Side-chain chemistry of a minibinder against a membrane-anchored ubiquitin-fold protein

An exposed beta sheet asks a binder to cover nonpolar side chains while leaving the charges and backbone groups among them with suitable partners. That was the problem posed by the membrane-anchored ubiquitin-fold protein from Apioideae, approached here with a helical minibinder of 73 residues. All structures and binding changes described were predicted by computation, and none was observed in an experiment.

Target sequence: MPEEELIQLKFRIYDGTDIGPFRYSPSSTVATLKDRVVSDWPKDKKIAPKVANDVKLISSGKILENSKTVSQCKMSFGELGLITMHAVVQPSLAKVKTEKKIDEAPQKNCACTIM

Starting binder sequence: SNPYYEAMAIRELTNLIANLIGIFEYAIKLGYKKAAKYKKEILALAKKAKTAKELRKVATLGMRRIKDAFENN

Each candidate carried one replacement in the binder and was compared with the reference, meaning the best design up to that point.

With E71P, the predicted association deteriorated sharply. Binder Glu71, in helix 3, had rested against target Tyr14, close to the like charge of Asp15, and made a backbone hydrogen bond to Lys46. The variant could not be placed reliably. Proline lacks an amide hydrogen and may have distorted the end of the helix.

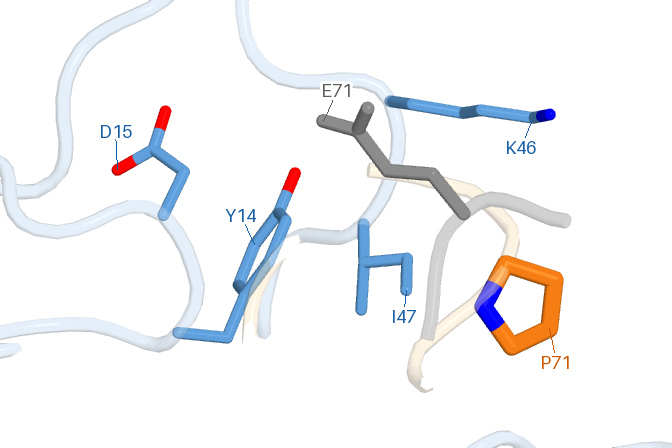
E71P laid onto the earlier pose, with the old side chain gray, the new one orange, and target Tyr14, Asp15, Lys46 and Ile47 blue. In every panel, a dashed line is a polar contact in that particular model; the discussion ignores those that don't recur across predictions.

The N19D variant was predicted to bind better and became the reference. Binder Asn19, in helix 1, had hydrogen-bonded to target His86 and the backbone of Ser60 and Gly61. Aspartate kept those bonds, although it lost contact with target Ile58 and Ser59. A carboxylate plausibly accepted hydrogen bonds from this loop more strongly than a neutral amide of similar size.

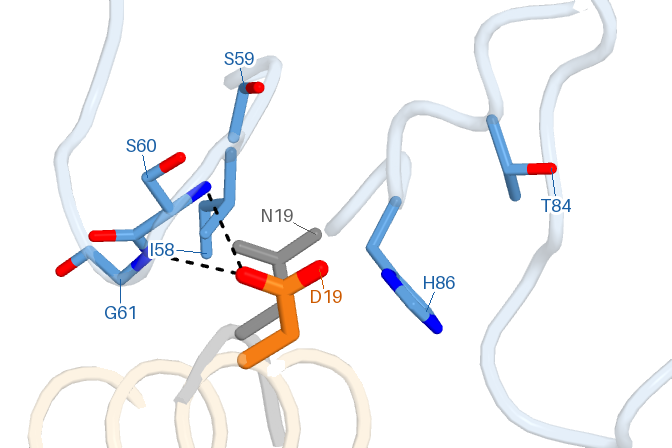
N19D beside target Ile58, Ser59, Ser60, Gly61 and His86.

The binder with Y26D was a far weaker predicted hit than the reference. Its Tyr26, in helix 1, had covered target Lys56, Ile63 and Val88 and hydrogen-bonded to Gln90. No dependable pose emerged with aspartate, which was probably too short either to cover that surface or to pair well with the lysine.

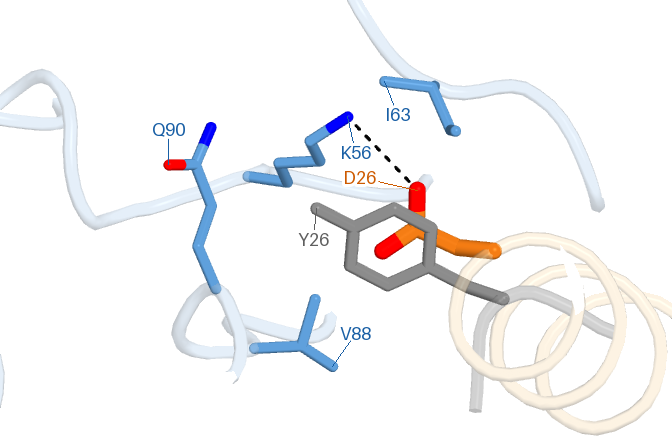
Y26D with target Lys56, Ile63, Val88 and Gln90.

The computed consequence of E71F was greatly weakened binding. Binder Glu71 had touched target Tyr14 near Asp15, and phenylalanine removed the apparent charge repulsion, yet the complex became uncertain. The contacts did not explain this, though a polar residue may have suited the helix end better.

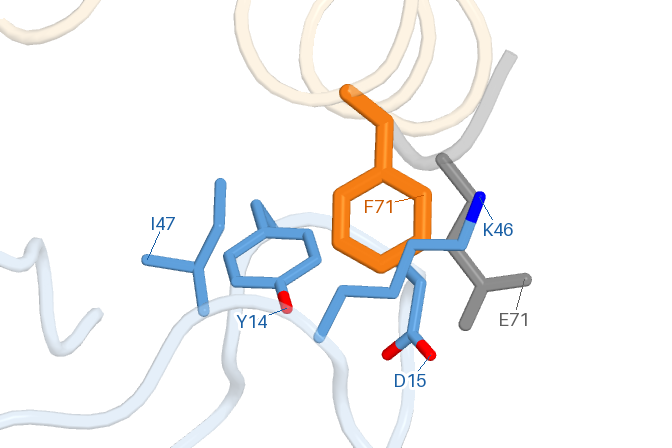
E71F near target Tyr14, Asp15, Lys46 and Ile47.

Variant M63I behaved in the model as a severely compromised binder. Binder Met63, in helix 3, had brushed target residues Ile13 through Gly16, as well as His86. Isoleucine grazed only Tyr14, Asp15 and Gly16, and the hydrogen bond between the backbones of binder Lys67 and target Tyr14 disappeared. A side chain branched so near the helix may have kept the two backbones from settling together.

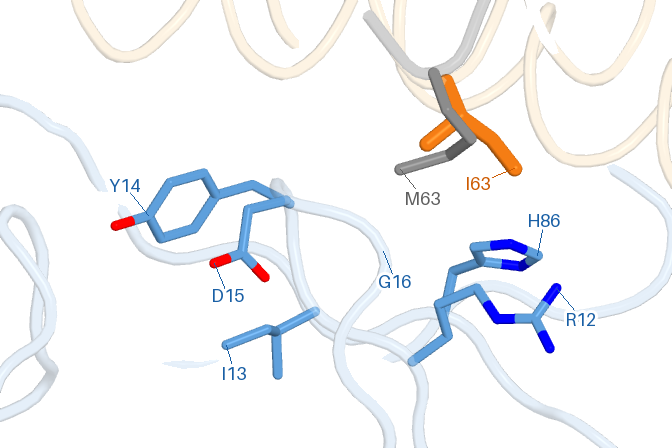
M63I with target Ile13, Tyr14, Asp15, Gly16 and His86.

With I23Y introduced, the predicted affinity fell steeply. Binder Ile23, in helix 1, had sat against target His86 and Val88 on the sheet, and the variant had no trustworthy placement. The likely difficulty was fitting a large ring into a space suited to a compact aliphatic group.

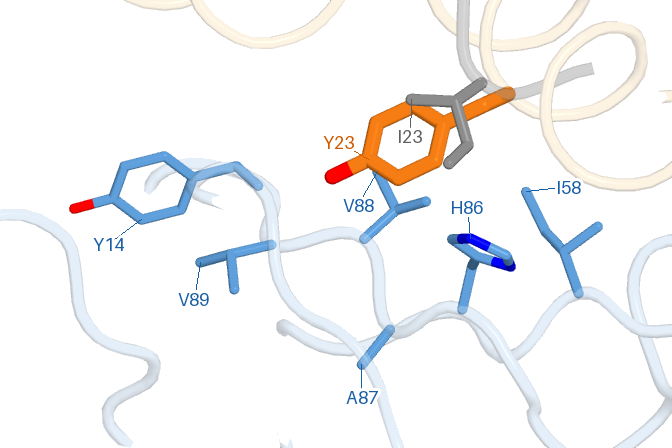
I23Y among target Tyr14, Ile58, His86 and Val88.

With G22W, the modelled association worsened greatly. Binder Gly22, in helix 1, had only skimmed target Ile58 and Gly61. Tryptophan gave no convincing complex, presumably because its indole needed much more room than lay between helix and target.

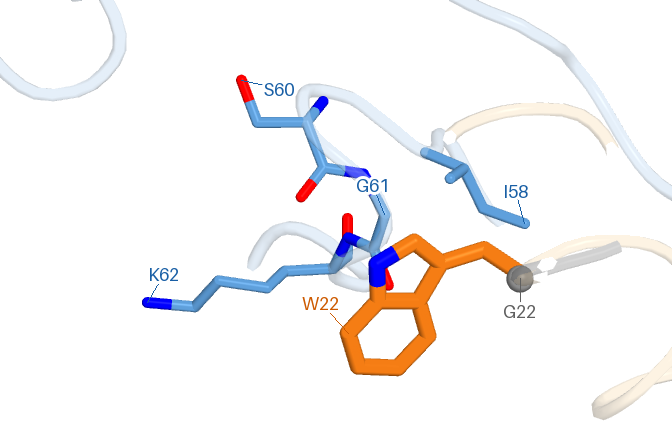
G22W laid onto the earlier pose, with target Ile58, Ser60, Gly61 and Lys62.

The Y26E variant was expected to bind better, and it joined N19D in the reference. Binder Tyr26 had contacted target Lys56, Ile63, Val88 and Gln90, whereas glutamate formed a salt bridge with Lys56 and leaned on Ile63. The pose shifted, and binder Asp19 regained contact with target Ile58 and Ser59. Glutamate is one methylene longer than aspartate, and that reach probably explained why the same charge gave opposite outcomes.

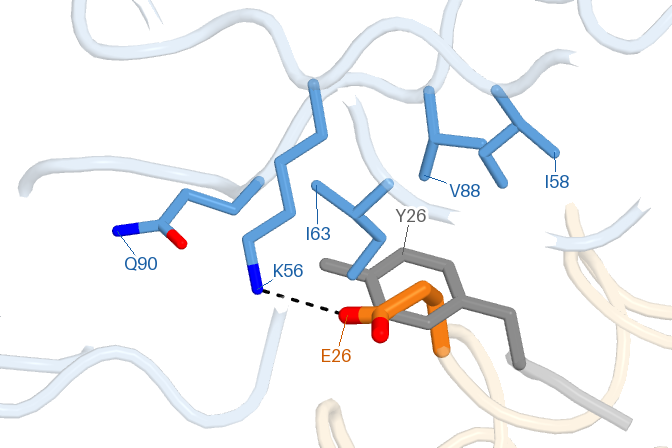
Y26E with target Lys56, Ile58, Ile63, Val88 and Gln90.

The binder with K67D was computed to be a much weaker hit than the reference. Its Lys67, in helix 3, had lain against target Asp15. The variant found no reliable pose, consistent with repulsion between neighbouring carboxylates, although the loss of the long lysine chain could also have mattered.

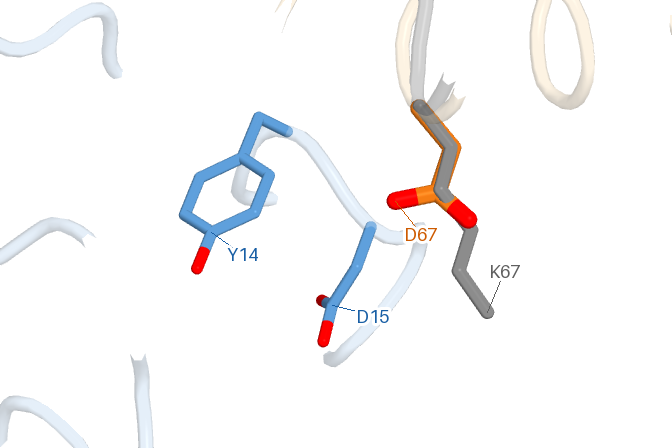
K67D laid onto the earlier pose, beside target Tyr14 and Asp15.

The predicted consequence of D19E was a large loss of binding. Binder Asp19 had fitted against target Ile58, Ser59 and His86 while hydrogen-bonding to that histidine and the backbone of Ser60 and Gly61. With glutamate, the placement became doubtful. Since the charge was unchanged, the extra methylene probably carried the carboxylate beyond its partners.

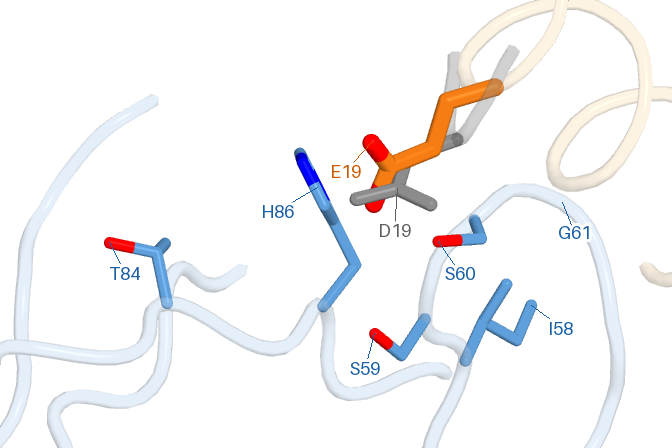
D19E beside target Ile58, Ser59, Ser60, Gly61 and His86.

Variant K67A behaved as a poorer binder in the prediction. The contact of binder Lys67 with target Asp15 was lost, and the binder adopted a different pose in which alanine met target Tyr14 and Ile47. Those nonpolar contacts apparently did not make up for the lysine.

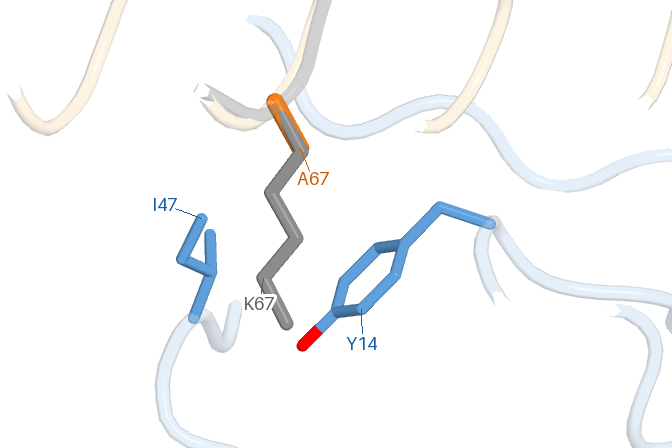
K67A with the old binder laid onto the new pose, near target Tyr14 and Ile47.

With K67M introduced, the computed affinity dropped sharply. Methionine resembles lysine in length and flexibility but offers no charge to target Asp15, and no credible pose resulted. This suggested that a long chain alone could not do the work of binder Lys67.

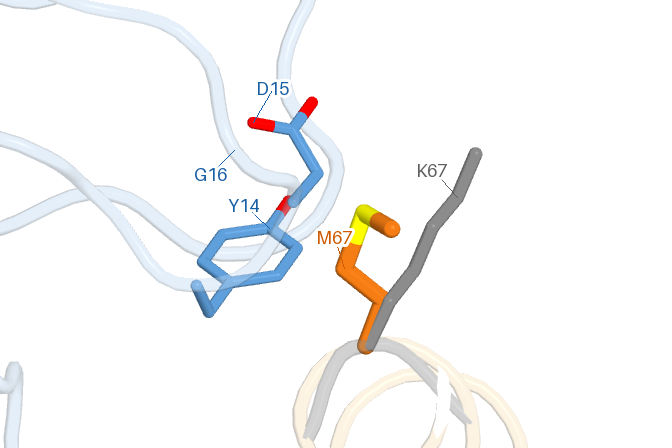
K67M laid onto the earlier pose, with target Tyr14, Asp15 and Gly16.

With E26F, the predicted association seemed to hold. Phenylalanine gave up the salt bridge to target Lys56 but spread across Lys56, Ile63, Val88, Val89 and Gln90. Broad aromatic coverage and a well-placed charge appeared to be alternative ways of using this patch. The reference kept Glu26.

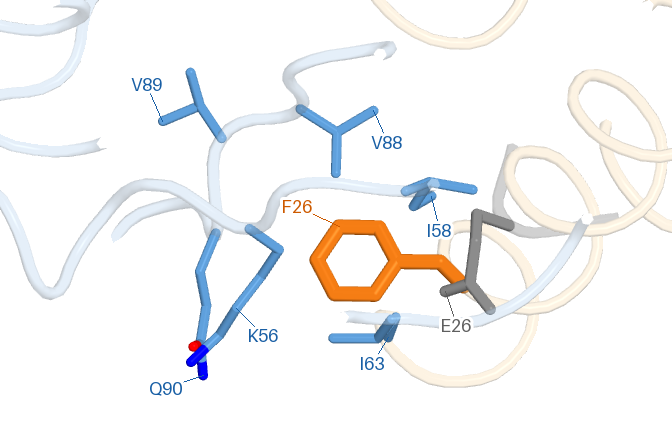
E26F with target Lys56, Ile63, Val88, Val89 and Gln90.

The M8N variant was predicted to bind about as well as the reference and was not carried forward. Binder Met8, early in helix 1, had touched target Glu79, while asparagine made no lasting contact. That peripheral interaction probably contributed little.

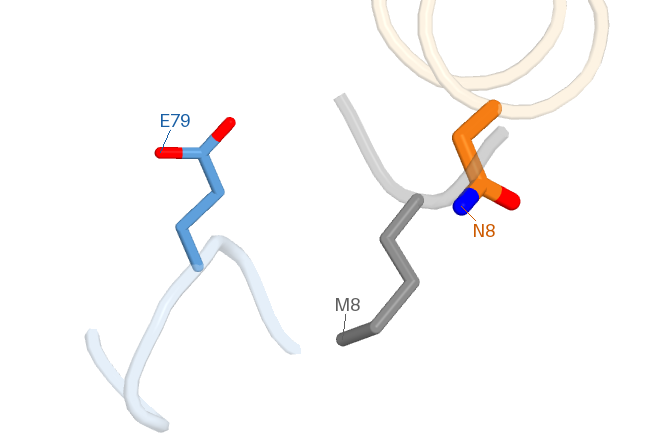
M8N near target Glu79.

The binder with K67R was a weaker predicted hit than the reference. Arginine lay against target Asp15 just as binder Lys67 had, so the contacts did not account for the difference. Together with the other replacements here, it implied that the shape of lysine mattered along with its charge.

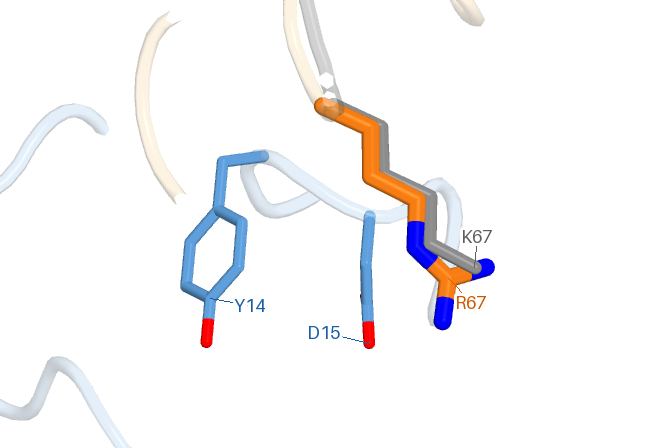
K67R beside target Tyr14 and Asp15.

The modelled consequence of L16E was strengthened binding, and this candidate became the reference. Binder Leu16, in helix 1, had made only glancing contact with target His86, and glutamate instead lightly touched Arg12. Elsewhere, binder Leu20 settled onto target His86, and binder Met63 onto target Tyr14 and Gly16. Attraction to the arginine and closer seating of both helices may each have helped.

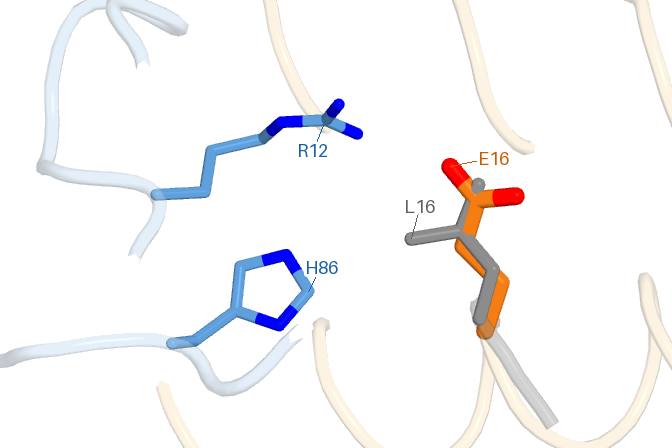
L16E with target Arg12 and His86.

Variant N15I behaved in the model as a compromised binder. Binder Asn15, in helix 1, had hydrogen-bonded to target Ser76, whereas isoleucine merely grazed Ser60. Binder Glu26 gained contact with target Lys56, but this apparently did not offset the loss of a polar partner for the target's loops.

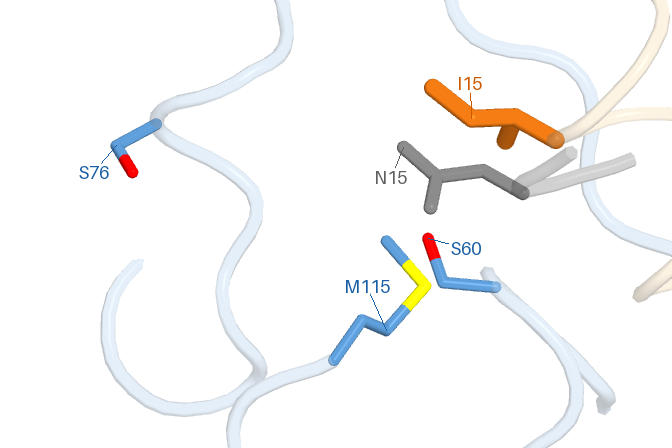
N15I with target Ser60, Ser76 and Met115.

With G22V introduced, the predicted affinity rose, and the replacement was kept. Binder Gly22 had scarcely reached target Ile58, while valine nestled against Ile58, Gly61 and Ile63. Binder Glu26 also gained contact with target Lys56, though binder Phe70 lost its contact with target Val88. Valine probably filled a small gap that glycine left empty and tryptophan overfilled.

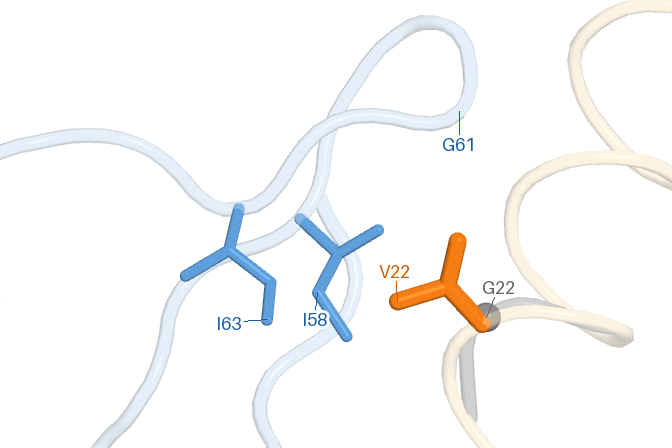
G22V with target Ile58, Gly61 and Ile63.

With E12Q, the computed association stayed about the same, and the reference was unchanged. Binder Glu12, in helix 1, had brushed target Gly78, and glutamine brushed Phe77 instead. With so little contact, the charge at this position seemed unimportant.

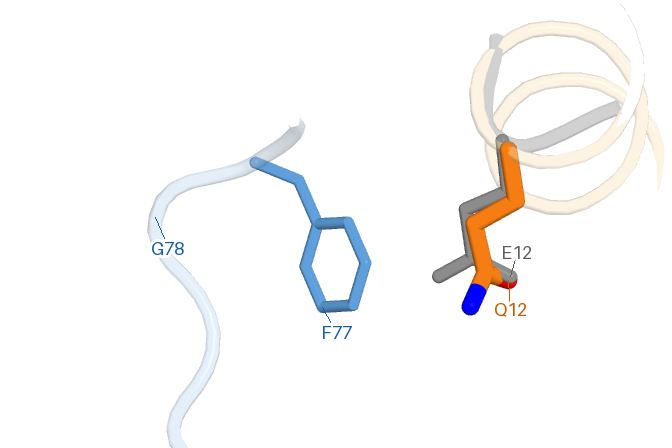
E12Q near target Phe77 and Gly78.

The best design overall combined L16E, N19D, G22V and Y26E. It was predicted to bind far better than the starting design, and its interface was modelled with confidence.

Final binder sequence: SNPYYEAMAIRELTNEIADLIVIFEEAIKLGYKKAAKYKKEILALAKKAKTAKELRKVATLGMRRIKDAFENN

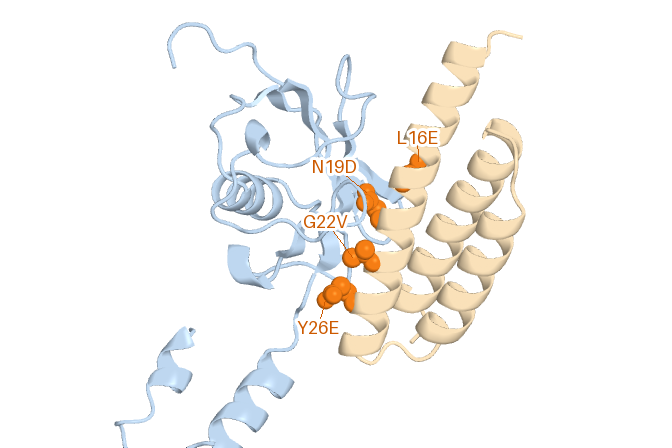
The whole final complex, with the target pale blue, the binder pale orange, and the side chains changed by L16E, N19D, G22V and Y26E as orange spheres.

Taken together, the predictions favored a helix 1 that presented carboxylates at the proper reach. Binder position 19 called for aspartate, which engaged target His86 and the backbone of Ser60 and Gly61. Glutamate suited binder position 16, where it formed a salt bridge with target Arg12 in the final model. Binder position 26 accepted either glutamate, paired with target Lys56, or phenylalanine lying across the same patch. Between these polar sites, the favored side chains were aliphatic and moderate in size, with binder Val22 against target Ile58 and Ile63, and binder Ile23 against target His86 and Val88. At binder position 15, polar asparagine was preferred to isoleucine.

On helix 3, the predictions favored keeping Met63, Lys67 and Glu71 around the target's Tyr14 and Asp15 loop, where the lysine's backbone hydrogen-bonded to that of the tyrosine. Binder Ile66 and Phe70 also covered target Tyr14, although neither was varied. The changes to avoid in the binder, by these predictions, were large rings at 22 and 23, an acid too long at 19 or too short at 26, isoleucine at 63, proline or phenylalanine at 71, and every tested replacement of Lys67, even arginine.